# Mutating a minibinder against a bacterial YbaK-family protein

The target was a bacterial YbaK/aminoacyl-tRNA synthetase-associated domain-containing protein, possibly represented here by a single domain. Its binding site comprised an exposed strand, a neighbouring helix and nearby acidic loops. Every structure and binding outcome below came from computation, and none from experiment.

Target sequence: MYQKVVDQLNELGIPFQIVEHEPVLTTEQADRFIEGIEGVRTKTMFLTNKKKRNFYLVIIDDAKRLDMDVFKEIVEENRIKMASAETLNDKMMLLPGTVSPFGLLNNRDKDIQVYFDQEIVSEERMCFHPNTNEKTIFVNTEDLFTFLKEIGYEPHVIQL

Starting 71-residue minibinder: GVEIEIEVEEGKITAIFRERGRVILTIEWYRVPGFILERARRRLREGIDREEIVFFIMRDLKEDRRRRRRQ

Predicted starting complex, target first:
């Protein structure tokens, strides 16, 4: 998974940055350099409707809570829920806690709709934590949208 | 405390931070513009402090992103 993301970003000529730090050593030294790296911290949520016929990735600020009632209204669904770990693995070959838009490289059915909260799209760079404790990928917002389009997805920007 | 190693390759810069020989932080920049690579190489040759070179790389990349974003 991870190498596939790196290879695709390189093939597309997209600049990106990888930061890896030791999980045991969360020191002031590491924070000093990490703090200087621009990029909005995000989280990615994989959702489905009750019938399990529609699938959604929603990307928001890591500190924000997704208002499910607002999202349901936007996508015109009566019921939306977090997709199960089984569904996540079937659709993107990911484990819980590792979800990011880069998982779409493994979505063979091309059946996941992608939504970004407007608030994070205004930021120059985004970062993603596909590994829960060690690695962070930083990429320009514009380039992430190019990446998604090149692999077959039209990202939607909405107000959440 | 912290020792910094900087490697400049074609299109890529890697900065490795060590404390007592143990890697505590790695930063990799991919698809780095050629003029920024050359600045990093020159600063390394000139013996500029490696911590400062890391901050120069970050600054140069930030300035380059802002210039391109203005269209």
């Amino acid at each position: 998974m991870y190498q596939k993301v790196v290879d695709q970003l390189n093939e597309l000529g997209i600049p990106f940055q990888i930061v890896e730090h030791e999980p045991v050593l969360t020191t002031e030294q590491a924070d000093r350099f990490i703090e200087g790296i621009e990029g909005v911290r995000t989280k990615t949520m994989f959702l489905t409707n009750k019938k399990k016929r529609n699938f959604y990735l929603v990307i928001i600020d890591d500190a924000k809570r997704l208002d499910m009632d607002v999202f349901k209204e936007i996508v015109e669904e009566n019921r939306i829920k977090m997709a199960s770990a089984e569904t996540l693995n079937d659709k993107m070959m990911l484990l819980p806690g590792t979800v990011s838009p880069f998982g779409l490289l493994n979505n063979r059915d091309k059946d996941i709709q992608v939504y970004f909260d407007q608030e994070i799209v205004s930021e120059e760079r985004m970062c993603f934590h596909p590994n829960t404790n060690e690695k962070t990928i930083f990429v320009n917002t514009e380039d992430l949208f190019t990446f998604l389009k090149e692999i077959g997805y039209e990202p939607h920007v909405i107000q959440l | 405390g912290v020792e910094i190693e900087i490697e400049v390759e074609e299109g890529k810069i890697t900065a490795i931070f060590r404390e007592r020989g143990r890697v505590i932080l790695t930063i990799e920049w991919y698809r780095v513009p050629g003029f920024i690579l050359e600045r990093a190489r020159r600063r390394l040759r000139e013996g500029i402090d490696r911590e400062e070179i890391v901050f120069f790389i970050m600054r140069d990349l930030k300035e380059d992103r802002r210039r391109r974003r203005r269209q």

In the starting model, the binder's third strand paired with the target through backbone hydrogen bonds to Phe16, Ile18, Glu20 and Glu22. Its second helix ran past target Phe33 and Ile37 towards Glu38 and Glu124. Each mutant was built on, and compared with, the best design so far, termed the parent.

## 1. Y30Q/R31K

Y30Q/R31K came out far behind the parent in the prediction. Binder Tyr30 had hydrogen-bonded through its backbone to target Phe16 and rested against Phe16 and Ile18, while binder Arg31 lay over target Gly13, Ile14 and Pro15. The mutant could not be placed reliably, so losing the aromatic ring was only a plausible explanation.

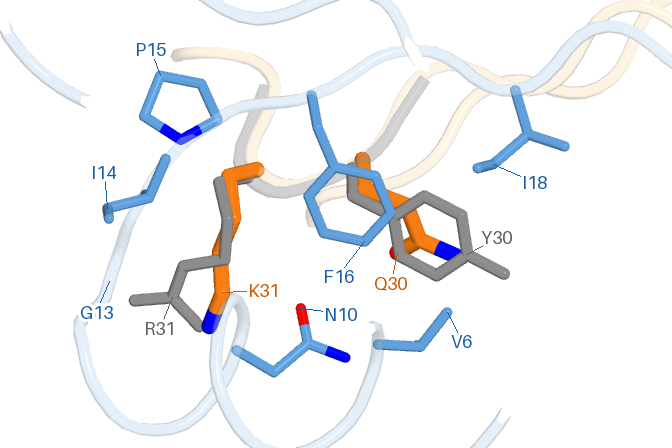
Y30Q/R31K near target Pro15, Phe16 and Ile18, with old side chains gray, new ones orange and target residues blue. These views use one predicted model apiece and draw its polar contacts as dashes; the description keeps to bonds found in a majority of the models.

## 2. F17R/F55R

With F17R/F55R, predicted affinity decreased sharply. Both binder phenylalanines had touched target Phe33, and no trustworthy binding arrangement emerged without them. Two charges probably suited this aromatic patch poorly, although the mutations could not be judged separately.

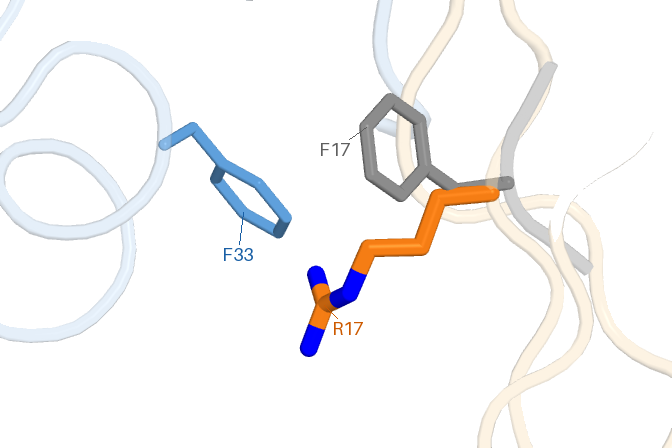
F17R beside target Phe33.

## 3. K62L/R66I

The K62L/R66I mutant was predicted to bind more weakly. Binder Lys62 and Arg66 had each formed a salt bridge with target Glu38, whereas Leu62 only grazed it and Ile66 made no lasting contact. Hydrocarbon side chains cannot pair with a carboxylate, and a new bridge from binder Arg69 to target Glu124 apparently did not compensate.

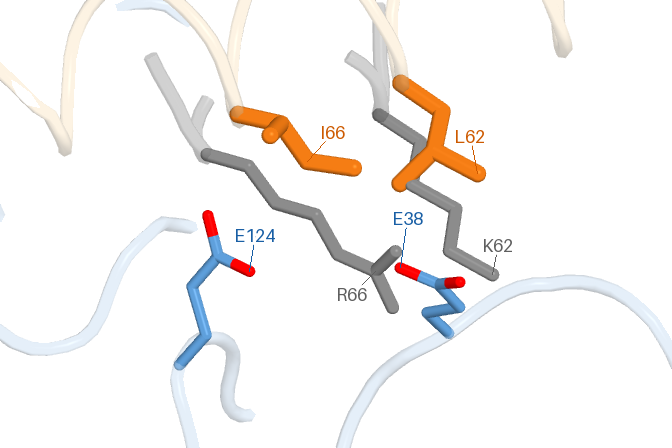
K62L/R66I near target Glu38 and Glu124.

## 4. I4F/E28D

I4F/E28D gave a predicted loss. Binder Phe4 rested on target Phe33, which the isoleucine had hardly reached, and binder Asp28 kept the backbone hydrogen bond to target Ile18. Further away, binder Lys62 lost its salt bridge to target Glu38, and binder Arg65 left target Asn140. Those indirect changes may have outweighed the added packing.

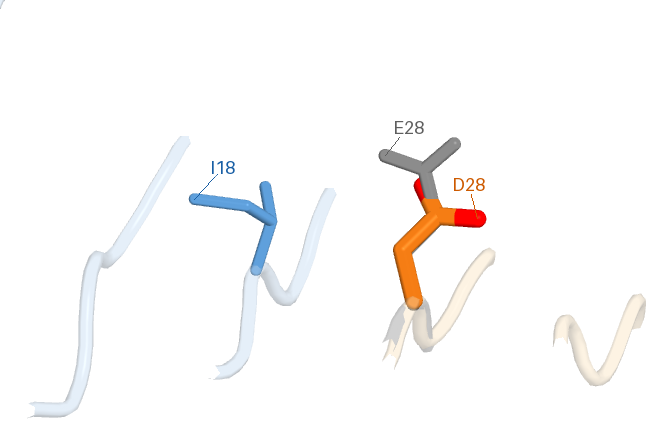
E28D beside target Ile18.

## 5. R31F/E51G

Predicted affinity fell with R31F/E51G. Binder Phe31 still covered target Gly13 and Pro15, exchanging Ile14 for Asn10. Binder Glu51 had bridged to target Arg32 and leaned on Phe33, but glycine retained only a glancing contact with Phe33. Glycine also tends to destabilize helices, so either mutation could have been responsible.

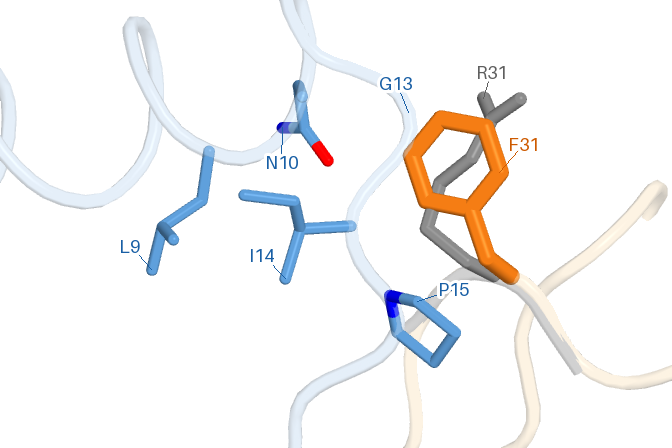
R31F near target Asn10, Gly13, Ile14 and Pro15.

## 6. L25N/I27L

The L25N/I27L mutant suffered a large predicted loss. Binder Leu25 had nestled against target Ala30 and Ile34, whereas Asn25 touched His21 instead. Binder Leu27 kept target Val19 but lost Gln17. A short polar amide was probably a poor match for the hydrophobic face of the target helix.

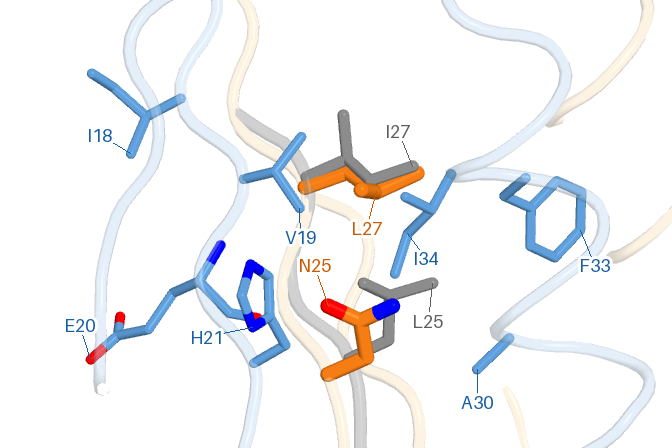
L25N/I27L near target Val19, His21, Ala30 and Ile34.

## 7. R31E/K62Y

R31E/K62Y came out behind in the prediction. Binder Glu31 kept the arginine's contacts with target Gly13, Ile14 and Pro15 and added Asn10. Binder Tyr62 merely brushed target Glu38 and Glu124, and binder Arg65 lost target Asn140. As with K62L, removing the salt bridge to Glu38 was a likely contributor.

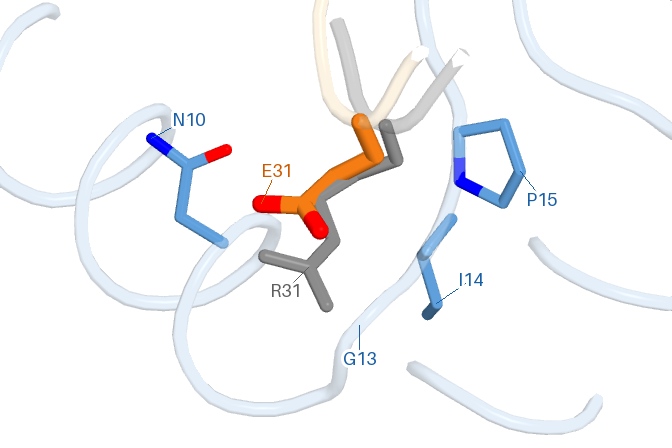
R31E near target Asn10, Gly13, Ile14 and Pro15.

## 8. I24M/L25N

I24M/L25N was predicted to bind much more weakly. Binder Met24 lacked the backbone hydrogen bond that Ile24 had made to target Glu22, and binder Asn25 again traded target Ala30 and Ile34 for His21. Binder Arg22 lost its salt bridge to target Glu22, contacts with target Gln29 and Phe33 lapsed, and binder Glu28 approached the like-charged target Glu20. This end of the strand pairing seemed to have loosened, with Asn25 the common suspect in two large losses.

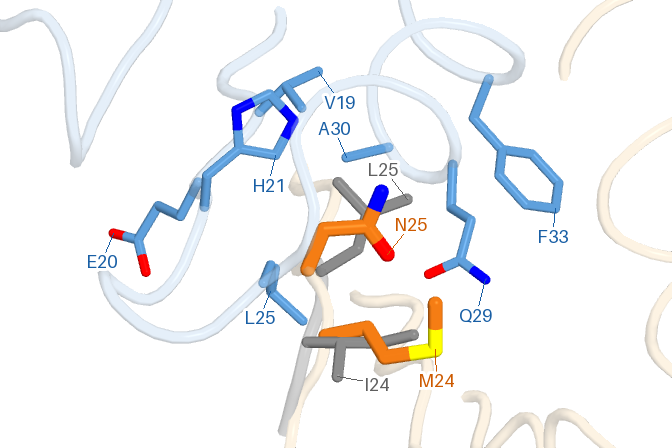
I24M/L25N near target His21, Ala30 and Phe33.

## 9. F55L/M58I

F55L/M58I left predicted affinity essentially unchanged, and the parent was retained. Binder Leu55 took over the contact with target Phe33. Binder Ile58 gave up the methionine's packing on target Ile37 and only skimmed Phe33 and Gly36, while binder Arg65 lost target Asn140. Neither a ring at 55 nor methionine at 58 appeared essential.

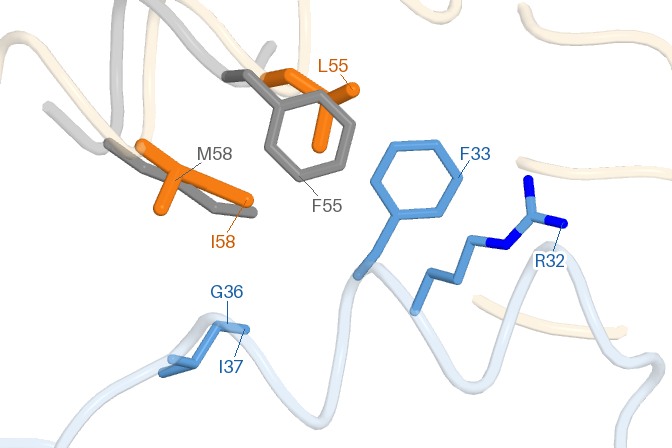
F55L/M58I near target Phe33, Gly36 and Ile37.

## 10. L25M/F55R

L25M/F55R came out ahead in the prediction and became the parent. Binder Met25 preserved the leucine's contacts with target Ala30 and Ile34 and also reached Val19, His21 and Phe33. Its flexible nonpolar chain may have fitted better between strand and helix, though its effect was not isolated. Binder Arg55 still lay against target Phe33, and its acceptance here pointed to F17R, or the joint removal of both rings, as the trouble in mutant 2.

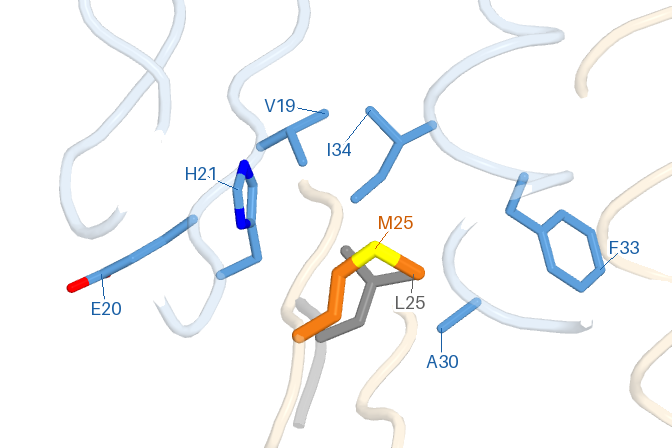
L25M among target Val19, His21, Ala30, Phe33 and Ile34.

## 11. E28K/R65G

Predicted affinity dropped steeply with E28K/R65G. Binder Lys28 maintained the backbone bond to target Ile18. Binder Gly65, however, had no stable contact, whereas the arginine had bridged to target Glu38 and lain against Asn140 and the like-charged Arg125. Losing this anchor and placing glycine in a helix offered the readiest explanation, although the charge reversal at 28 may have contributed.

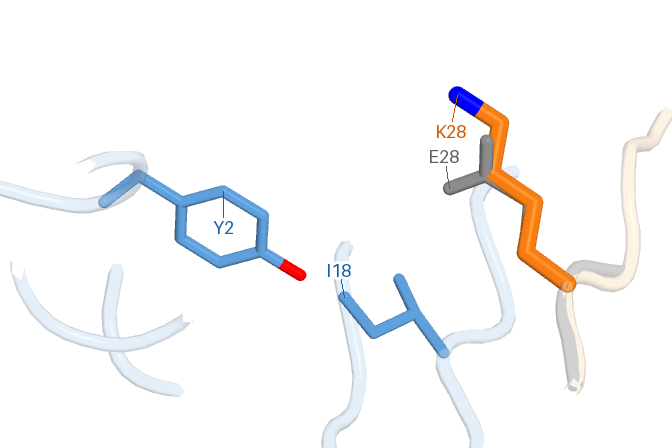
E28K near target Tyr2 and Ile18.

## 12. T26K/R31Q

T26K/R31Q produced a predicted gain and was carried forward as the parent. Binder Lys26 made the same backbone bond to target Glu20 as threonine had. Binder Gln31 stayed over target Gly13, Ile14 and Pro15 and added a hydrogen bond to Asn10, which phenylalanine and glutamate had only touched. This pairing of two amides may have explained the gain, which came despite binder Met25 losing target Ala30.

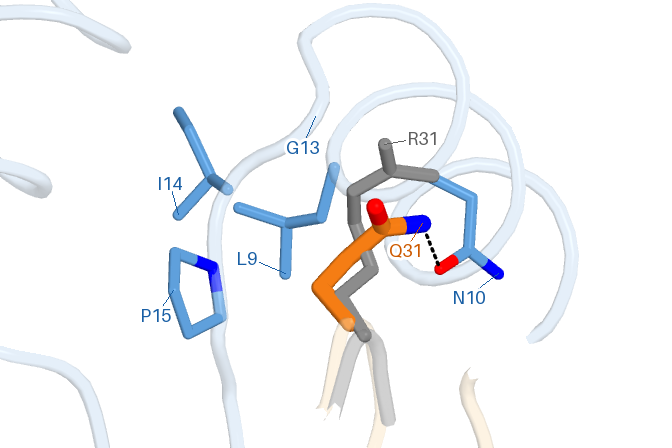
R31Q near target Asn10, Gly13, Ile14 and Pro15.

## 13. G11R/M58E

The G11R/M58E mutant came out level with the parent in the prediction and was not adopted. Binder position 11 made no persistent target contact before or after. Binder Glu58 replaced packing on target Ile37 with a hydrogen bond to Gln17, and binder Ile24 picked up target Leu25. Position 58 again seemed permissive.

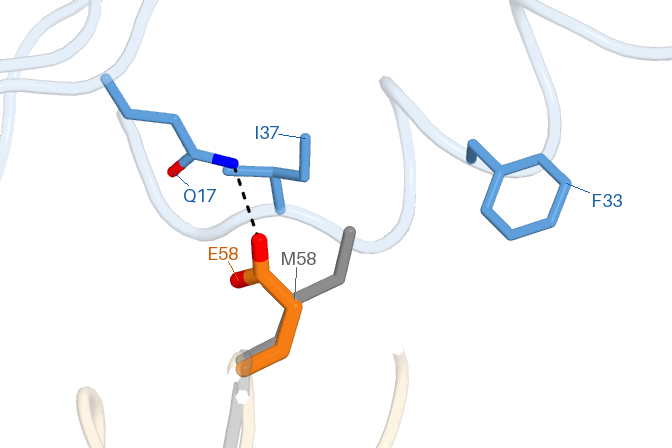
M58E near target Gln17, Phe33 and Ile37.

## 14. Y30A/R66Q

Y30A/R66Q was predicted to bind more weakly. Binder Ala30 kept the backbone bond and contact with target Phe16, but could not reach Val6 and Ile18 as the tyrosine had. Binder Arg66, by then bridging to target Glu124, gave way to a neutral hydrogen bond from Gln66. Both changes plausibly cost something, despite added contacts from binder Met25 to target Ala30 and binder Trp29 to target Gln17.

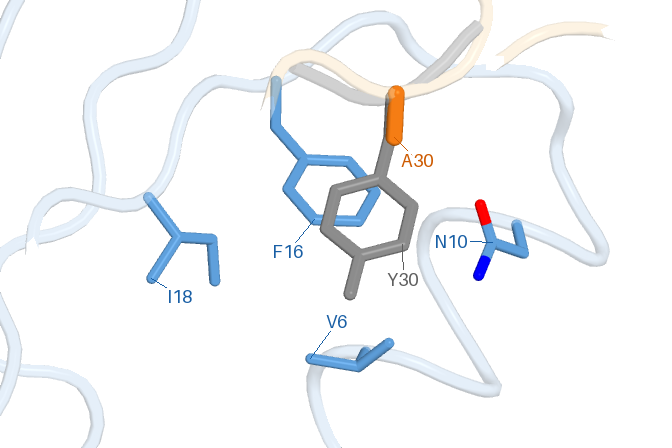
Y30A near target Val6, Phe16 and Ile18.

## 15. D60L/R69A

D60L/R69A brought neither a predicted gain nor a loss, so the parent stood. Binder position 60 made no regular target contact with either side chain. Binder Ala69 forfeited the arginine's salt bridge to target Glu124, while binder Met25 regained target Ala30. That bridge, near the binder's end, appeared dispensable.

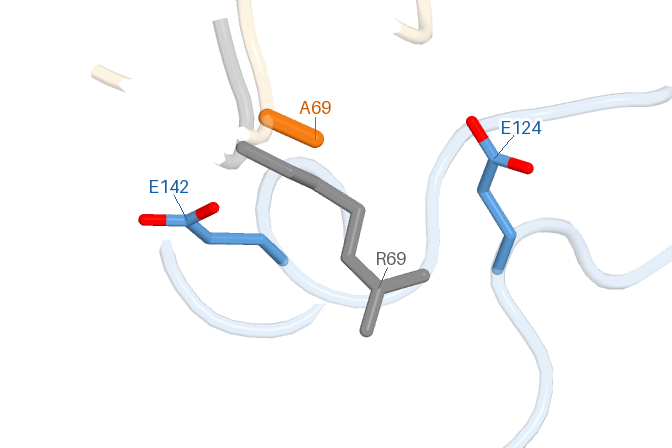
R69A near target Glu124 and Glu142.

## 16. M25L/K26T

Predicted affinity held steady with M25L/K26T, which restored two starting residues, and the parent was kept. Binder Leu25 touched target His21, Ala30 and Ile34, where methionine had touched Val19, His21 and Phe33. Binder Thr26 preserved the backbone bond to target Glu20. Elsewhere, a salt bridge to target Arg32 and a contact with Phe33 formed, and one bridge to Glu124 lapsed. The two retained mutations, F55R and R31Q, thus seemed sufficient for the advantage over the start.

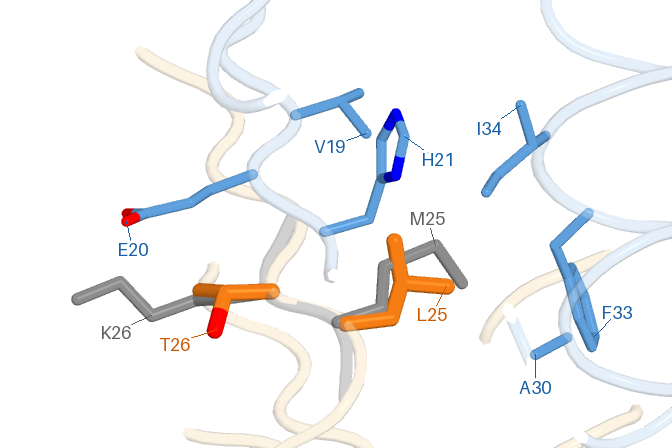
M25L/K26T near target Glu20, His21, Ala30 and Ile34.

## 17. Q31R/E51L

The Q31R/E51L mutant fell behind in the prediction. Binder Arg31 still lay over target Gly13, Ile14 and Pro15 but lacked the hydrogen bond to Asn10. Binder Leu51 touched target Phe33, whereas the parent's glutamate had no stable contact, and binder Arg69 lost its bridge to target Glu124. The result supported a role for Gln31 without excluding a cost from E51L.

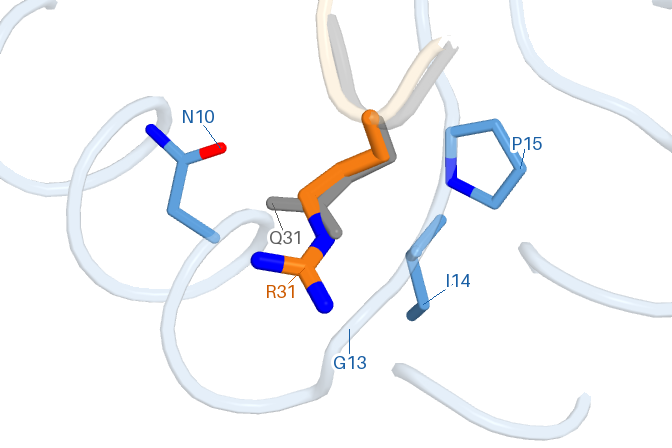
Q31R near target Asn10, Gly13, Ile14 and Pro15.

## What the predictions favored

The best design was mutant 12, carrying L25M/T26K/R31Q/F55R. It was predicted to bind more tightly than the starting minibinder, with a confidently modelled interface.

Final sequence: GVEIEIEVEEGKITAIFRERGRVIMKIEWYQVPGFILERARRRLREGIDREEIVRFIMRDLKEDRRRRRRQ

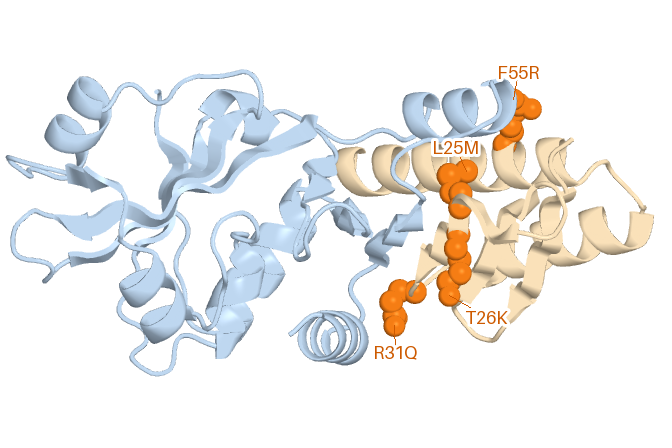
The whole final complex, with the target pale blue, the binder pale orange and side chains that differ from the start as orange spheres.

Because mutations came in pairs, preferences at single positions remained inferences. The predictions favored a binder strand whose positions 24, 26, 28 and 30 made backbone hydrogen bonds to target Glu22, Glu20, Ile18 and Phe16. On the binder, they favored methionine or leucine at 25 between the target's strand and helix, tyrosine at 30 over target Val6, Phe16 and Ile18, glutamine at 31 facing target Asn10, and phenylalanine at 17 against target Phe33. Long basic side chains at binder positions 62, 65 and 66 suited target Glu38 and Glu124, while positions 11, 26, 55, 58, 60 and 69 tolerated change.

The predictions argued against asparagine at binder position 25, replacing the rings at 17 or 30, and removing the positive charges at 62, 65 or 66. Extra hydrophobic contact with target Phe33 from binder position 4 or 51 brought no predicted gain in the pairs tried.